Scientist: The target is a bacterial RelE/StbE family mRNA interferase toxin: MQARWLRKALRNLEQAHDYIAKDDPEAAIRTALKIQVAVEQLVQFPLMGRVGRVKGTRELVIANTPYFVVYRLKDNTVEILRVLHTSRRYPD

The starting nanobody is: EVQLQASGGGLVQAGGSLRLSCAASRSISSMVLMGWYRQAPGKQRELVASIASDGEIYYPDSVKGRFAISRDNAENTVYLQMNSLKPEDTAVYYCNTIDKRLRAFWGQGTQVTVSS

Where does it sit?

Colleague: Numbering each chain sequentially, the nanobody covers the target's Phe45, Pro46, Leu47 and Met48, a hydrophobic loop, and reaches nearby Arg58 on a strand. These complexes are modeled, so every structure and binding outcome is a prediction.

Scientist: What does A52P/N96S do?

Colleague: It is predicted to bind worse. Binder Ala52 in CDR2 rests against target Leu47, and Asn96 in CDR3 against target Phe45. The variant has no reliable placement, so its contacts are unknown, though proline may strain CDR2.

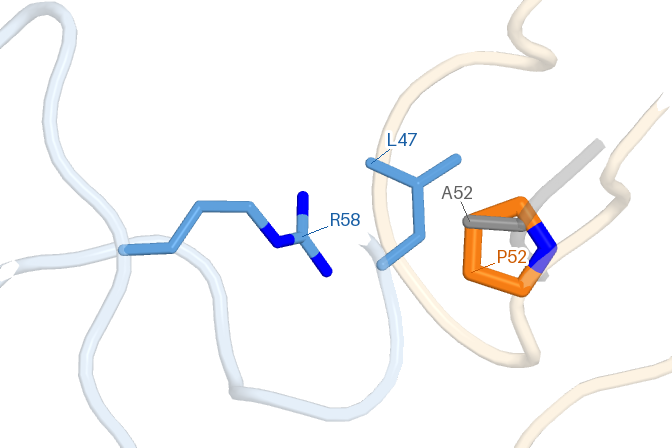
A52P near target Leu47 and Arg58, with the old side chain gray, the new one orange and target residues blue. Only one of the repeated predictions is pictured each time, with dashes for its possible hydrogen bonds; some don't hold up in repeat predictions, and the text doesn't count them.

Scientist: And A52E/E56L, both in CDR2?

Colleague: Predicted binding is much worse, with no dependable pose. Binder Glu56 loses the charge that pairs with target Arg58, while Glu52 puts a charge where alanine meets target Leu47. Either could matter.

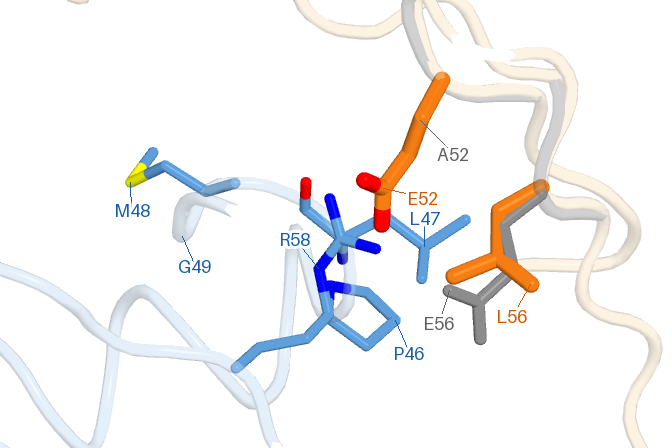
A52E/E56L overlaid on the parent pose, near target Leu47 and Arg58.

Scientist: What about A52Y/I98M?

Colleague: It is predicted to bind much worse, and its position is uncertain. Tyrosine may be too large for alanine's space, while flexible methionine replaces CDR3's branched Ile98 against target Phe45.

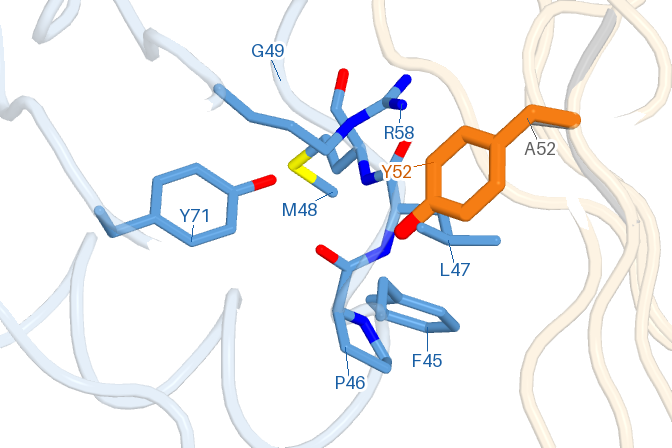
A52Y overlaid on the parent pose, near target Leu47 and Met48.

Scientist: How does I57P/L102N fare?

Colleague: Much worse in predicted binding, without a settled pose. Binder Ile57 only grazes target Leu47, but proline could distort CDR2. In CDR3, polar asparagine may poorly replace Leu102 against target Met48.

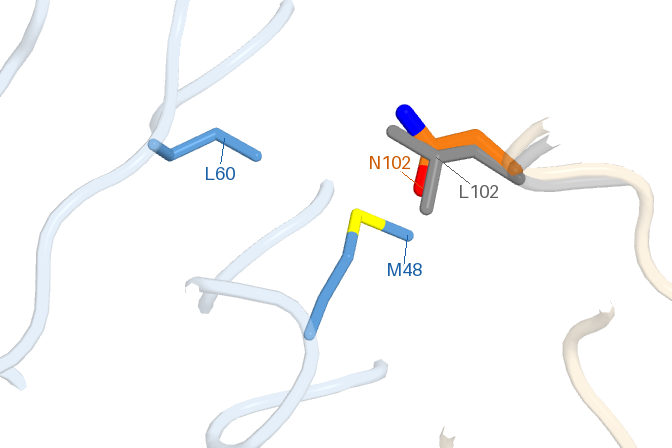
L102N overlaid on the parent pose, near target Met48 and Leu60.

Scientist: What happens with S50T/I98T?

Colleague: This variant is predicted to bind much worse and cannot be placed reliably. CDR2's Ser50, which just brushes target Leu47, gains a methyl group. Thr98 stays branched but brings a hydroxyl, perhaps unwelcome beside target Phe45.

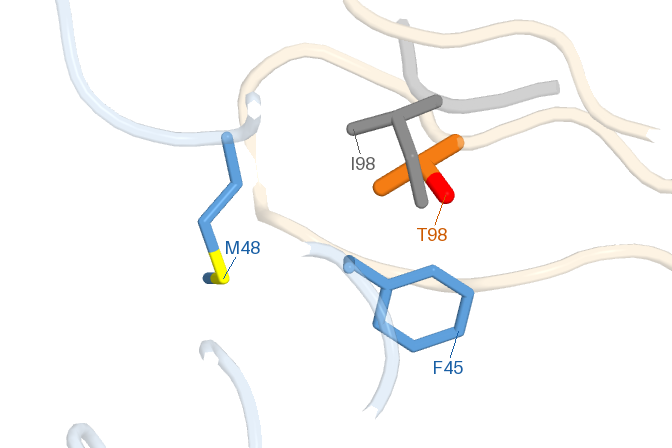
I98T near target Phe45 and Met48.

Scientist: And E56K/I98F?

Colleague: The prediction is much worse binding, with no trustworthy pose. Binder Lys56 might repel target Arg58, and Phe98 might crowd target Phe45.

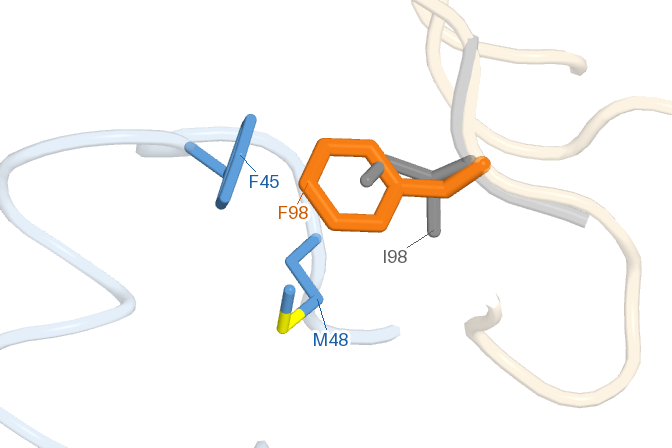
I98F overlaid on the parent pose, near target Phe45 and Met48.

Scientist: What of S50A/E56D?

Colleague: It too is predicted to bind much worse, with its placement unresolved. Binder position 50 loses a hydroxyl, and position 56 keeps its charge but shortens, possibly losing reach toward target Leu47 and Arg58.

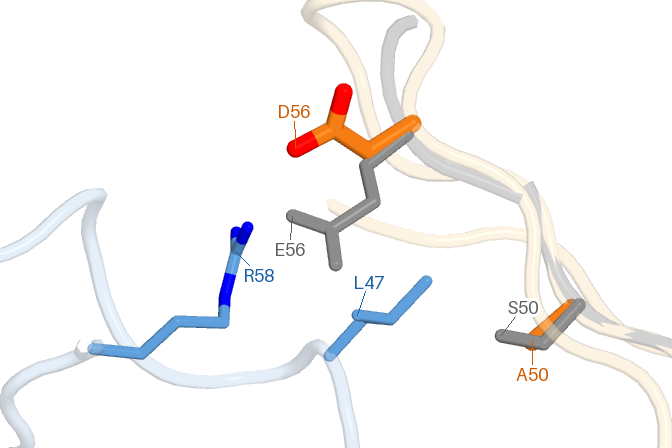
S50A/E56D overlaid on the parent pose, near target Leu47 and Arg58.

Scientist: How about L33K/Y58T?

Colleague: Predicted binding is much worse, and no convincing pose emerges. CDR1's Leu33 touches target Phe45, Leu47 and Met48, an awkward setting for lysine's charge. CDR2's Tyr58 lies against target Met1, Leu47 and Leu73, and hydrogen-bonds to Asn76 and the Asp75 backbone. Threonine probably cannot span that surface.

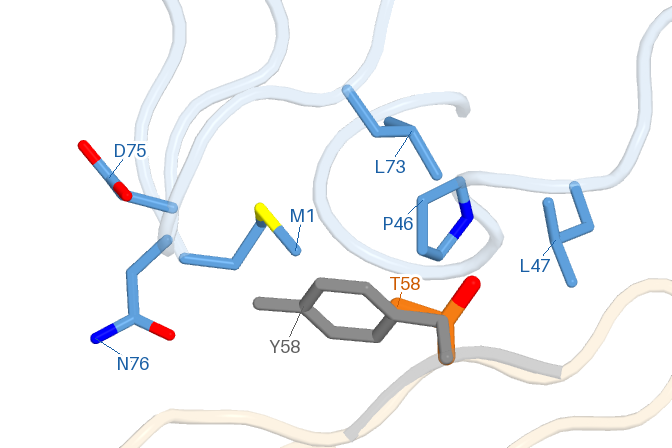
Y58T overlaid on the parent pose, near target Met1, Leu47, Leu73 and Asn76.

Scientist: And D54S/L102A?

Colleague: It is expected to bind much worse, again without a reliable pose. CDR2's Asp54 touches target Val51 and forms a salt bridge with Arg58, which serine cannot do. Binder Ala102 also offers target Met48 less surface than leucine.

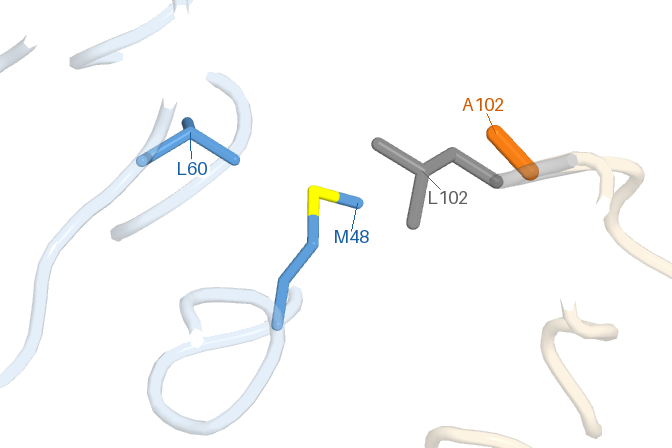
L102A overlaid on the parent pose, near target Met48 and Leu60.

Scientist: What does I98V/L102R give?

Colleague: It is predicted to bind better and becomes the parent sequence. Binder Val98 still meets target Phe45. Arg102 keeps the contact with target Met48, adds Leu60 and hydrogen-bonds to the Val61 backbone. Meanwhile, binder Asp54 loses touch with target Val51, and Glu56 with target Leu47. Arginine's long stem and hydrogen-bonding tip plausibly help, although valine may contribute.

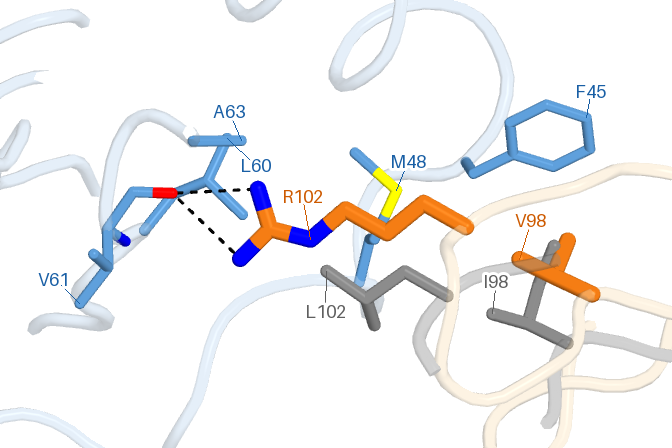
I98V/L102R near target Phe45, Met48, Leu60 and Val61.

Scientist: From that parent, what about A52E/Y58I?

Colleague: It is predicted to bind much worse, with no clear placement. Binder Glu52 again brings charge toward target Leu47, and Ile58 cannot make tyrosine's hydrogen bond to target Asn76.

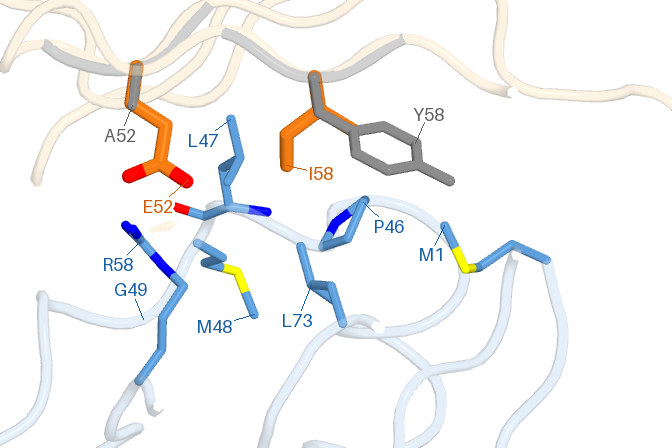
A52E/Y58I overlaid on the parent pose, near target Met1, Leu47 and Leu73.

Scientist: And A52K/R102W?

Colleague: Much worse binding is predicted, and the pose is uncertain. Lysine may overfill alanine's space beside target Leu47, while rigid tryptophan may not follow arginine's path to the target's Val61 backbone.

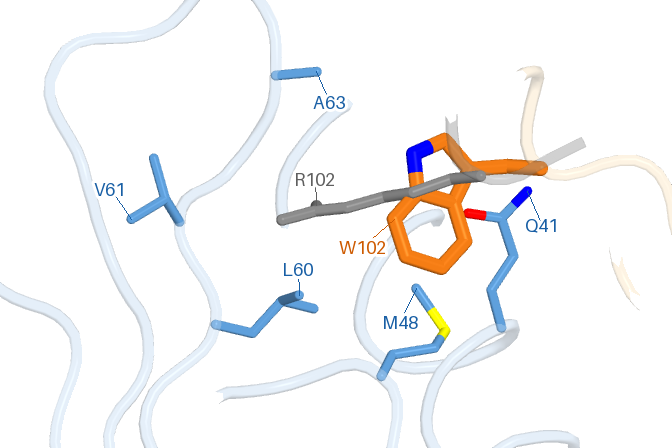
R102W near target Met48, Leu60 and Val61.

Scientist: How does V98T/R102K do?

Colleague: It is predicted to bind much worse and lacks a dependable pose. Lysine keeps the charge but not arginine's broad hydrogen-bonding tip, and threonine adds polarity beside target Phe45. Either change could be responsible.

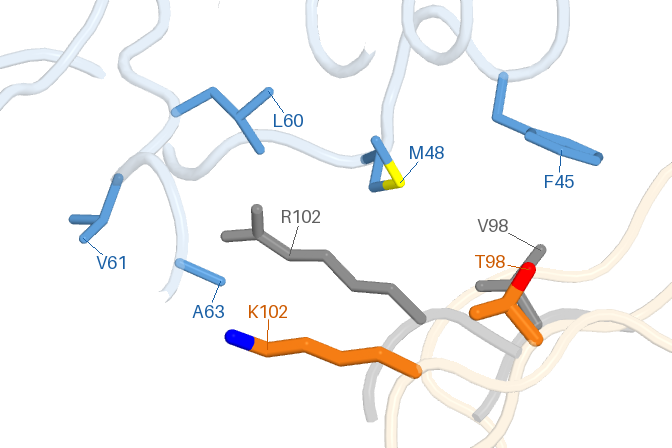
V98T/R102K overlaid on the parent pose, near target Phe45, Met48 and Val61.

Scientist: What about L33S/E56F?

Colleague: It is predicted to bind much better and becomes the parent sequence. Binder Ser33 retains only target Leu47, giving up Phe45 and Met48. Phe56 trades the salt bridge with target Arg58 for packing against target Leu47. Elsewhere, binder Asp54 regains target Val51, and Val98 picks up Met48. Perhaps serine makes room while the aromatic ring covers hydrophobic surface, but their effects cannot be separated.

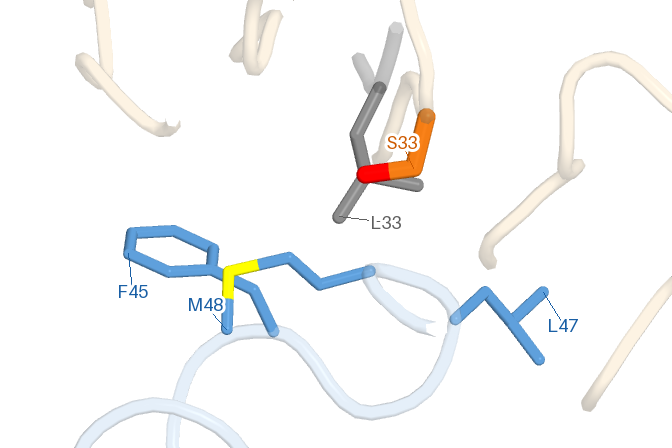
L33S near target Phe45, Leu47 and Met48.

Scientist: And I57L/Y58I on that parent?

Colleague: Predicted binding is worse. Neither side chain at binder position 57 makes steady target contact. Ile58 keeps target Leu47 and Leu73 and adds Pro46, but loses Met1 and the Asn76 hydrogen bond, which suggests tyrosine's reach and hydroxyl matter.

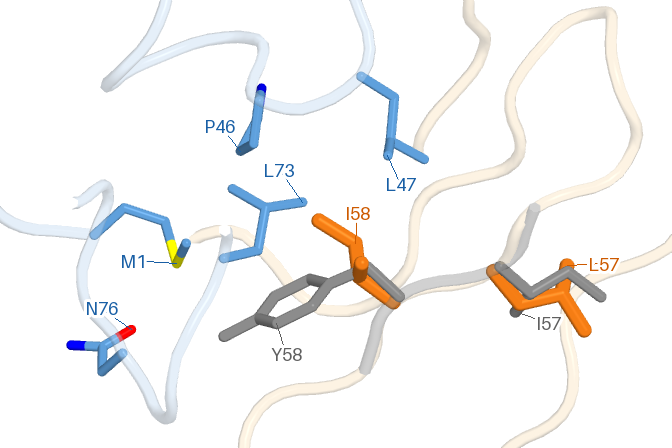
I57L/Y58I near target Met1, Pro46, Leu47, Leu73 and Asn76.

Scientist: What does S50L/R102T do?

Colleague: It is predicted to bind much worse, with no reliable placement. Binder Ser50 now sits against target Leu47, where leucine may be too bulky. Arg102 now also hydrogen-bonds through its backbone to target Gln41, and threonine is probably too short to reproduce its side-chain contacts with Met48, Leu60 and Val61.

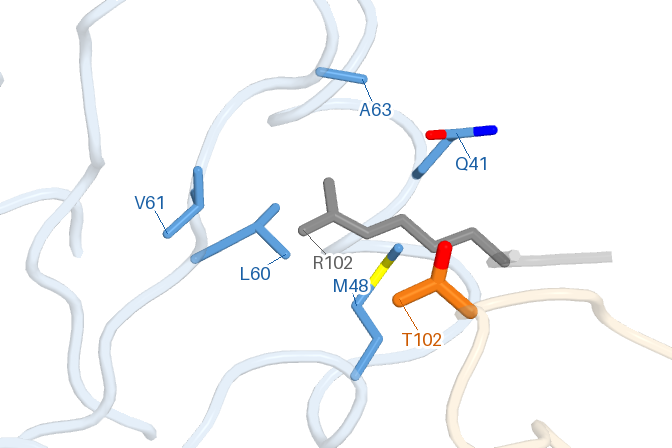
S50L/R102T's Thr102 near target Gln41, Met48, Leu60 and Val61.

Scientist: Which design comes out best?

Colleague: The one carrying L33S/E56F/I98V/L102R: EVQLQASGGGLVQAGGSLRLSCAASRSISSMVSMGWYRQAPGKQRELVASIASDGFIYYPDSVKGRFAISRDNAENTVYLQMNSLKPEDTAVYYCNTVDKRRRAFWGQGTQVTVSS

It is predicted to bind much better than the start, with moderate confidence in the modeled interface.

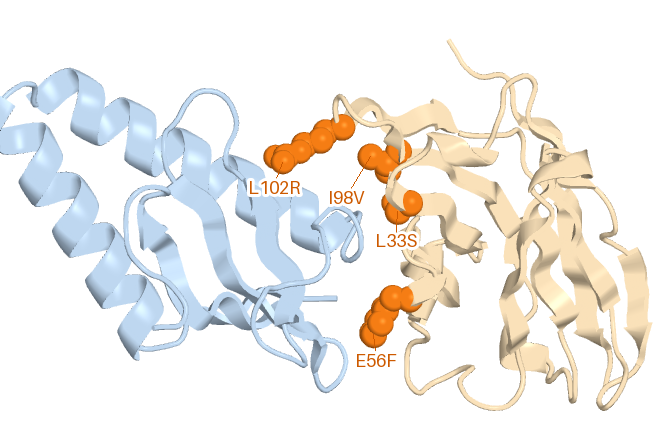
The final complex, with the target pale blue, the binder pale orange and the changed side chains as orange spheres.

Scientist: So what does this target want from a binder?

Colleague: The predictions favor close coverage of its hydrophobic loop. Target Phe45 is surrounded by binder Tyr37, Asn96, Val98, Ala104 and Trp106, with Tyr37 also hydrogen-bonding to the target's Gln44 backbone. Target Leu47 is met by small side chains at binder positions 33, 50 and 52 and aromatic ones at 56 and 58. Around the edge, binder Asp54 pairs with target Arg58, Tyr58 bonds to Asn76, and Arg102 stretches across Met48 and Leu60 to the Val61 backbone.

They disfavor bulk or charge at binder position 52, proline in CDR2, larger or polar residues at 98, and replacing Tyr58 or Arg102. Because every variant pairs two substitutions, these preferences remain inferences.